Designing a minibinder for the SsrA-binding protein of Rickettsia

The starting design is a 91-residue helical minibinder that lays its first and third helices against the SsrA-binding protein of an unclassified Rickettsia.

Target sequence: MKLIAQNKKSQYNYFFELKIEVGIVLTGSEIKSIRNNGINIDNSYIAIQGYDVLLYHSHIKEYFFSSKFNHSPERIRNLLLHKKEIRNLSGKVNVKGYSLIPISVYFNNKNLVKVEIGLAKGKKLFDKRNIIKQRDWEREQNKLFKEKMRKENE

Starting design: SLDDEIFDVAEDLQEALQQNANGEIDLATIKRKYKKAKSLAEEFEEELEEEEAAGDGDGDDDDGEADRSYLSILKQKLANSGERIEELESQ

A model of the two together, with the target as the first chain:
């Protein structure tokens, strides 16, 4: 296994009740970029919406040699989990004070990108998650505002 | 179980997409894996419809709803893979 990225705060700020390895849905340009530039997960968090498990704020630089099918660097990314895993995590993450965070990203023995995620509890995690969620909401509103202003000026 | 089979094939398809981006496998292999995953998703949907048509589904109703929700998510991920395949074909 070859480590690509580690969330440096994951071990110092949190108690992990559960850790699992999961898959991640990546575009071709993202896979190529990870090999050259890595991925940044320091501000990442994971949300479960029904059976959709979504990784927010993972940053993958655009791939220099992609011309038409490059990715948005902080695109929301799907994680691949078994039905039973999603059910288990969804029930546990609804308990006050628990959050789901990415711990590390690595190449497995088959040279495939995998993510280790963990169910975490901690006062610092709770505060940071709320701040990040508020920043996500603010960024989403700013994105819609900028898009609206660009269309009006064109 | 059939939902585990679909997951395994969907994961195998995602792995194949990564291997193709690495130059390790060709597009024809990905298309075969995609067709297999799609066929299994259709089979799972048919199994759920047969259980509903039997009228005695007699398992928990929550399990049936959860299975359809999970199938819907898997089908969405397969559709995204189909779009990726179309992009590769256009290159």

The first helix crosses the target's Leu80, Leu112 and Ile31, with salt bridges to its Lys83 and Lys114. The third runs from the target's Tyr51 and Lys83 toward its Phe69. All structures and outcomes here are computer predictions, and none has been measured. Each candidate mutates the binder and is compared with the parent sequence, the best design up to that point.

The first candidate has lysine in place of Gln18, a first-helix residue that lies against the target's Ile31, Leu112 and Val113 and hydrogen bonds to the Val113 backbone. Predicted affinity is lower. The model cannot place this binder reliably, so any reason is tentative, but a charged tip probably suits this nonpolar site less than a neutral amide does.

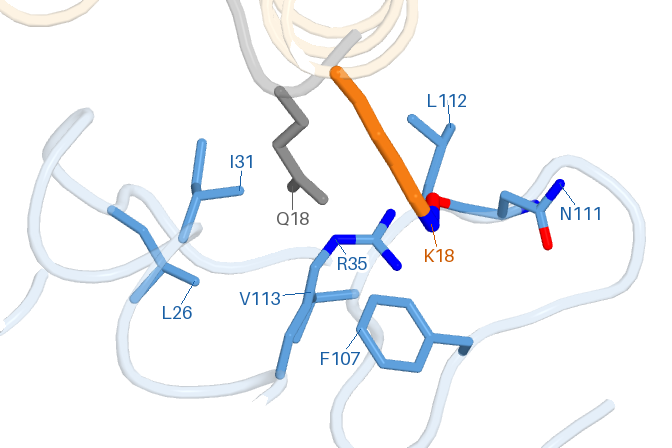
Lysine (orange) in place of Gln18 (gray), with target residues in blue, including Ile31, Leu112 and Val113. Throughout, dashed lines are the polar contacts of just the one model drawn; the text counts only contacts that most of the models share.

Arginine in place of Gln18 puts a larger side chain at the same site. This candidate is expected to be a weaker binder, and its position on the target is also uncertain. Arginine has ample hydrogen bond donors, so its length or charge is the likelier problem.

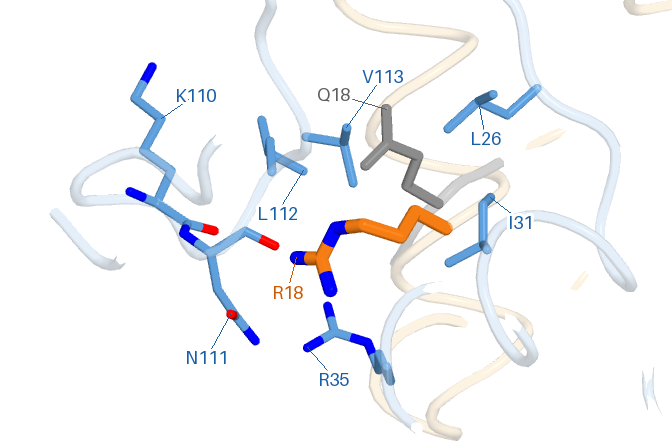
Arginine in place of Gln18, overlaid on the parent's pose near the target's Ile31, Arg35 and Val113.

Next come glutamine in place of Phe7, which covers the target's Leu80, Leu81 and His82, and leucine in place of Asn22, which hydrogen bonds to its Arg35. Predicted binding is essentially unchanged. Gln7 hydrogen bonds to the Leu81 backbone and Leu22 meets Ile31 and Arg35, while the binder's Glu11 loses its salt bridge to Lys114. Gains and losses may cancel.

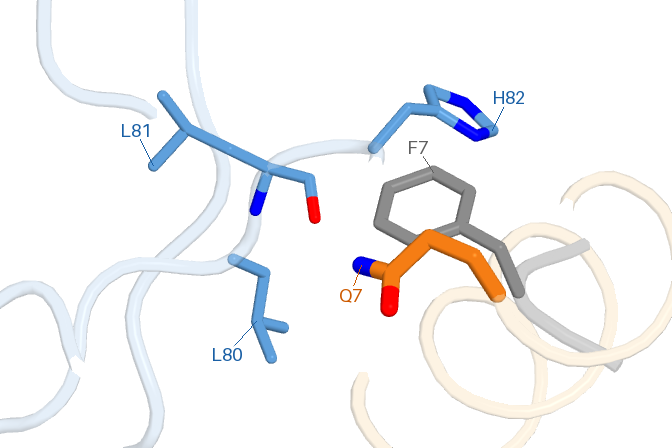
Glutamine in place of Phe7, beside the target's Leu80, Leu81 and His82.

Late in the third helix, isoleucine goes in place of Glu87, which rests against the target's Phe69. The calculation shows no clear preference. Ile87 finds no lasting partner, so a nonpolar side chain here does not automatically engage the ring.

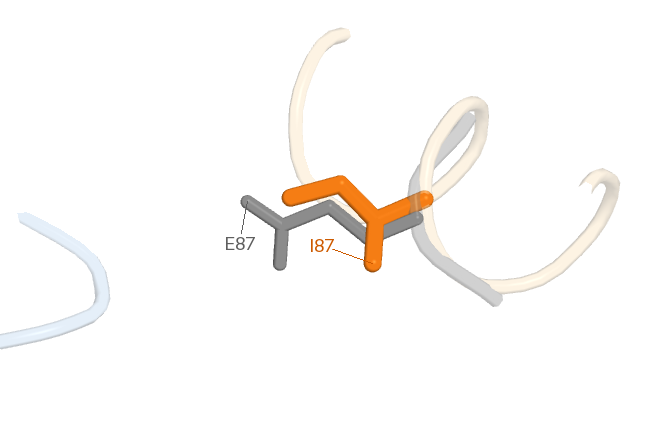
Isoleucine in place of Glu87, with the parent overlaid on the new pose and no target residue close enough to show.

Serine in place of Glu87 shortens the side chain facing Phe69. Predicted affinity stays about level. Ser87 only grazes the ring, and the binder's Glu24 gains a hydrogen bond to the target's Asn111. Both substitutions suggest that position 87 contributes little.

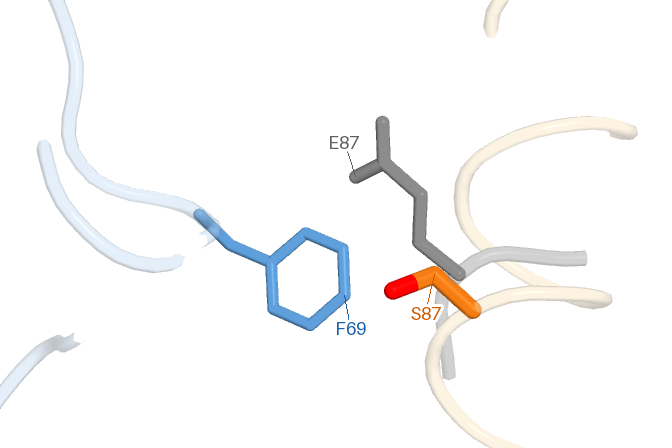
Serine in place of Glu87, near the target's Phe69.

One turn along, the mutation is alanine in place of Ser90, which just brushes the target's Phe69. It is favored by the calculation and enters the parent sequence. Ala90 has no persistent contact in this model, and although the binder's Lys77 reaches the target's Val25, other interactions lapse. The contacts do not explain the gain.

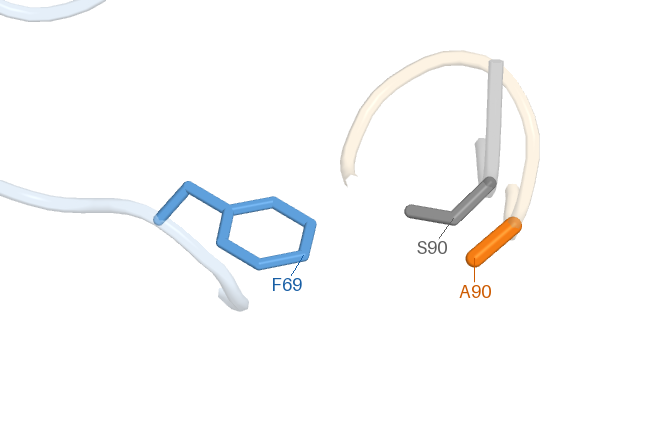
Alanine in place of Ser90, near the target's Phe69.

Another candidate combines glycine in place of Leu17, at the fringe of the target's Ile31, with glutamate in place of Ala66, which touches its Tyr51 and Lys83. Predicted binding is reduced. Glu66 keeps both contacts and adds a salt bridge to Lys83, but the binder's Gln14 leaves Val25. Glycine may loosen the first helix, though neither mutation is tested alone.

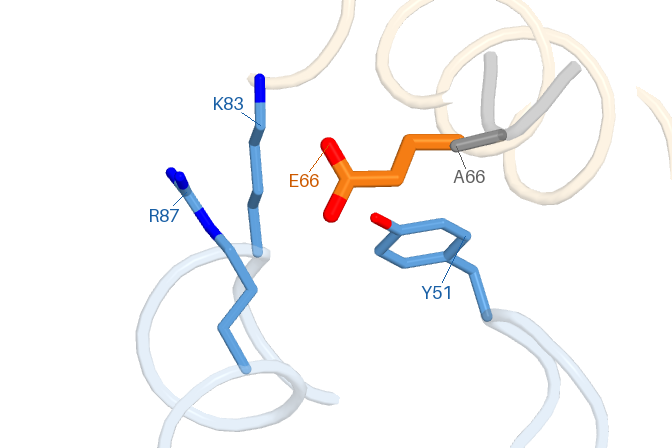
Glutamate in place of Ala66, with the parent overlaid on the new pose, by the target's Tyr51, Lys83 and Arg87.

Histidine in place of Gln91 changes the binder's last residue, which leans on the target's Phe69. This is predicted to diminish binding. His91 holds no regular contact, suggesting that flexible glutamine reaches the ring more readily.

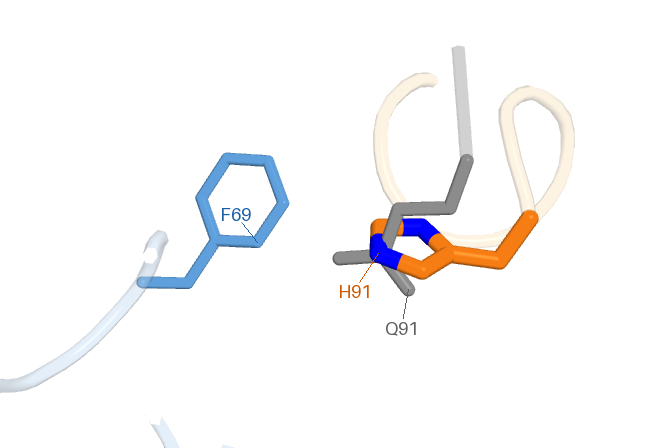
Histidine in place of Gln91, near the target's Phe69.

Glutamate goes in place of Asn22, which in the current parent hydrogen bonds to the target's Arg35 and the backbone of its Asn111. Predicted affinity is lower. Glu22 hardly reaches either and forms no salt bridge with Arg35, while the binder's Gln14 and Gln18 lose nonpolar contacts. Since leucine appears tolerated here, the charge may be unsettling how the helix sits.

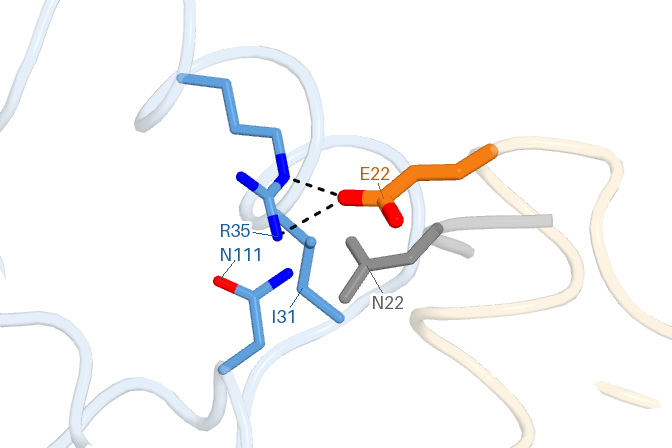
Glutamate in place of Asn22, with the target's Ile31, Arg35 and Asn111.

Two third-helix mutations follow: phenylalanine in place of Asn80, which has no regular target contact, and glutamine in place of Arg84, which skims the target's Gly28. Predicted binding is improved, and both are carried forward. Phe80 lies against the target's Val25, Thr27 and Arg75, while Gln84 touches Thr27 and hydrogen bonds to the Gly28 backbone. The pair probably helps by covering underused surface, but their shares cannot be separated.

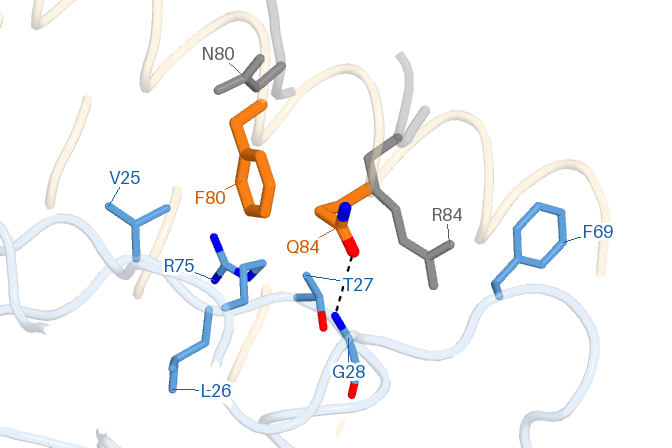
Phenylalanine in place of Asn80 and glutamine in place of Arg84, beside the target's Val25, Thr27, Gly28 and Arg75.

Glycine in place of Phe7 removes the ring over the target's Leu80, Leu81 and His82. It comes with serine in place of Ala90, which now touches the target's Phe69. Predicted binding is about the same, and the parent stays. Both new residues make only marginal contact, while the binder's Asp8 gains a hydrogen bond to His82. That may compensate, or the ring may matter less than its contacts imply.

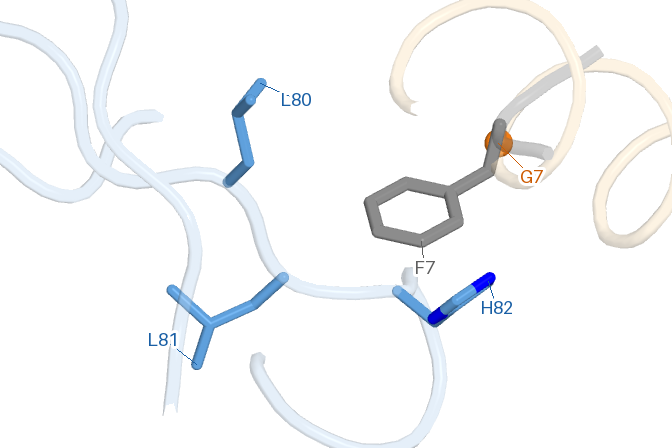
Glycine in place of Phe7, by the target's Leu80, Leu81 and His82.

Asparagine in place of Phe7, at the same patch, is paired with aspartate in place of Ala21, which touches the target's Ile31. The calculation rates this candidate level with the parent. Asn7 hydrogen bonds to His82, and Asp21 keeps Ile31 while forming salt bridges to the target's Lys32 and Arg35. Such ion pairs may do little more than repay the cost of shedding water.

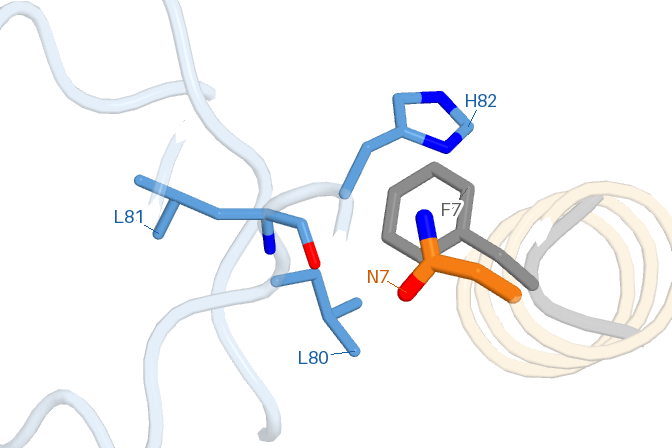
Asparagine in place of Phe7, by the target's Leu80, Leu81 and His82.

Leucine in place of Asn22, the partner of the target's Arg35 and Asn111, returns alongside serine in place of Asp67, which forms a salt bridge with the target's Lys83. The candidate is expected to be a stronger binder and becomes the parent sequence. Leu22 rests along Arg35, and Ser67 hydrogen bonds to Lys83. Leucine may suit arginine's hydrocarbon stem, and serine keeps a polar link without a charge. Leu22's earlier appearance also involved a second mutation, so neither can take the credit alone.

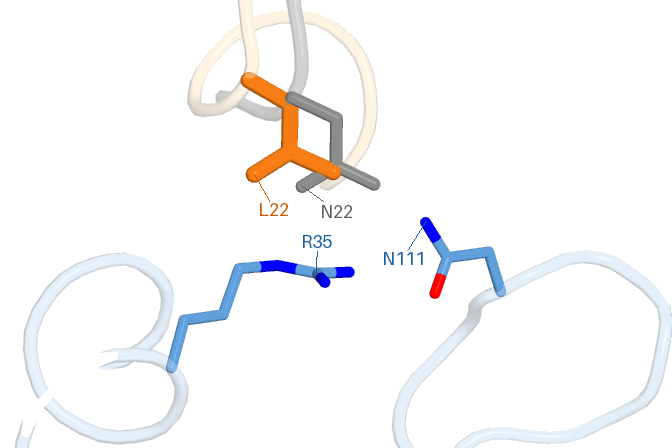
Leucine in place of Asn22, near the target's Arg35 and Asn111.

Serine goes in place of Ile73, a third-helix residue that sits against the target's Tyr51 and Asp52. The mutation is predicted to boost binding and is kept. Ser73 still touches Tyr51 and hydrogen bonds to both its backbone and Asp52. The binder's Lys77 trades a hydrogen bond to the target's Leu79 backbone for a salt bridge with Asp52. A small hydroxyl probably satisfies polar groups that isoleucine merely covers.

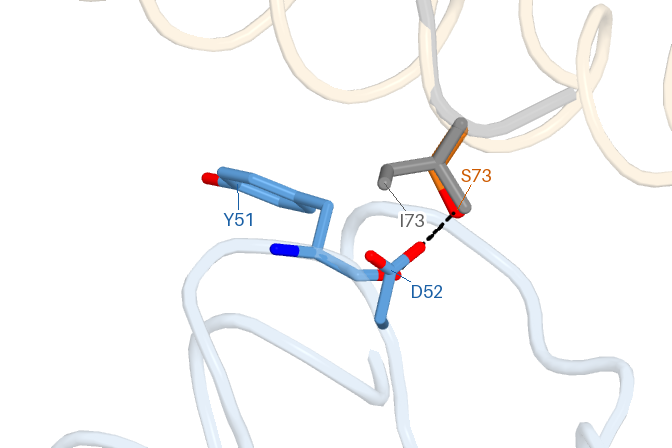
Serine in place of Ile73, with the target's Tyr51 and Asp52.

Proline in place of Glu15, which contacts the target's Leu112, is combined with lysine in place of Gln91, the neighbor of its Phe69. Predicted affinity is far lower. Pro15 still meets Leu112, but proline tends to distort a helix, and Lys91 lands near the like charge of the target's Lys32. The binder's Tyr70 also loses its hold on Leu81 and His82. Either mutation could be responsible.

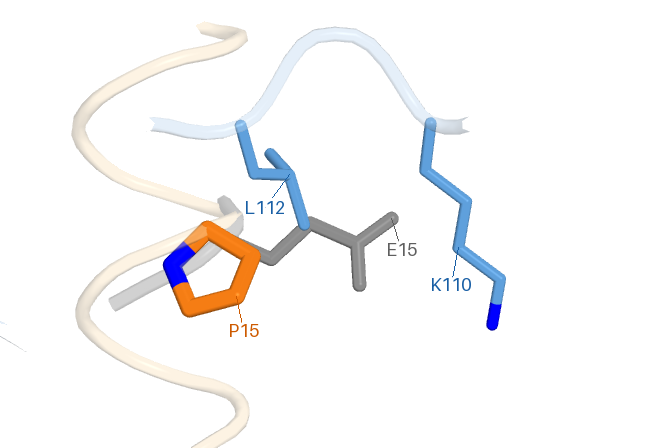
Proline in place of Glu15, near the target's Lys110 and Leu112.

The best design overall carries Leu22, Ser67, Ser73, Phe80, Gln84 and Ala90. Its predicted binding is much stronger than that of the starting design, and its interface is modelled with confidence.

Final design: SLDDEIFDVAEDLQEALQQNALGEIDLATIKRKYKKAKSLAEEFEEELEEEEAAGDGDGDDDDGEASRSYLSSLKQKLAFSGEQIEELEAQ

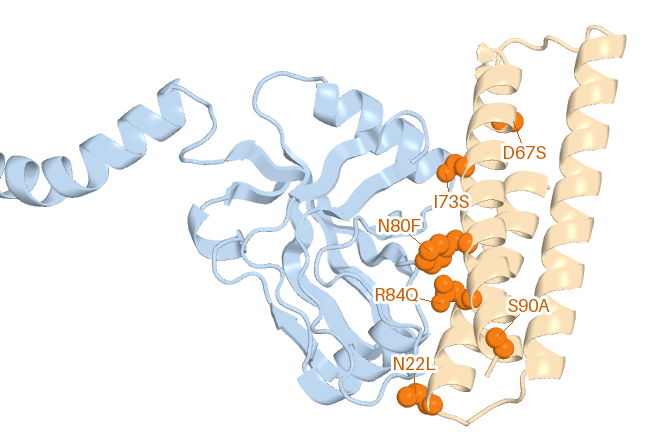
The final complex, with the target pale blue, the binder pale orange and side chains that differ from the start as orange spheres.

On the binder's first helix, the predictions favor the neutral amide of Gln18 against the target's Ile31, Leu112 and Val113, and an uncharged residue at position 22 beside its Arg35. On the third helix they favor a small hydroxyl at 73 for the target's Tyr51 and Asp52, and, as a pair, an aromatic ring at 80 and an amide at 84 over its Val25 to Gly28. The binder's Tyr70 and Lys77 make broad contacts but are never varied. Serine at 67, in combination with Leu22, suits the target's Lys83, while alanine at 90 and glutamine at 91 are preferred near its Phe69. Positions 7 and 87 appear tolerant.

The calculations argue against lysine or arginine at 18, glutamate at 22 and histidine at 91. Glycine at 17, proline at 15 and lysine at 91 are suspect too, though each is seen only in combination. Acidic residues added near the target's basic side chains bring no predicted gain in these candidates, even when salt bridges form.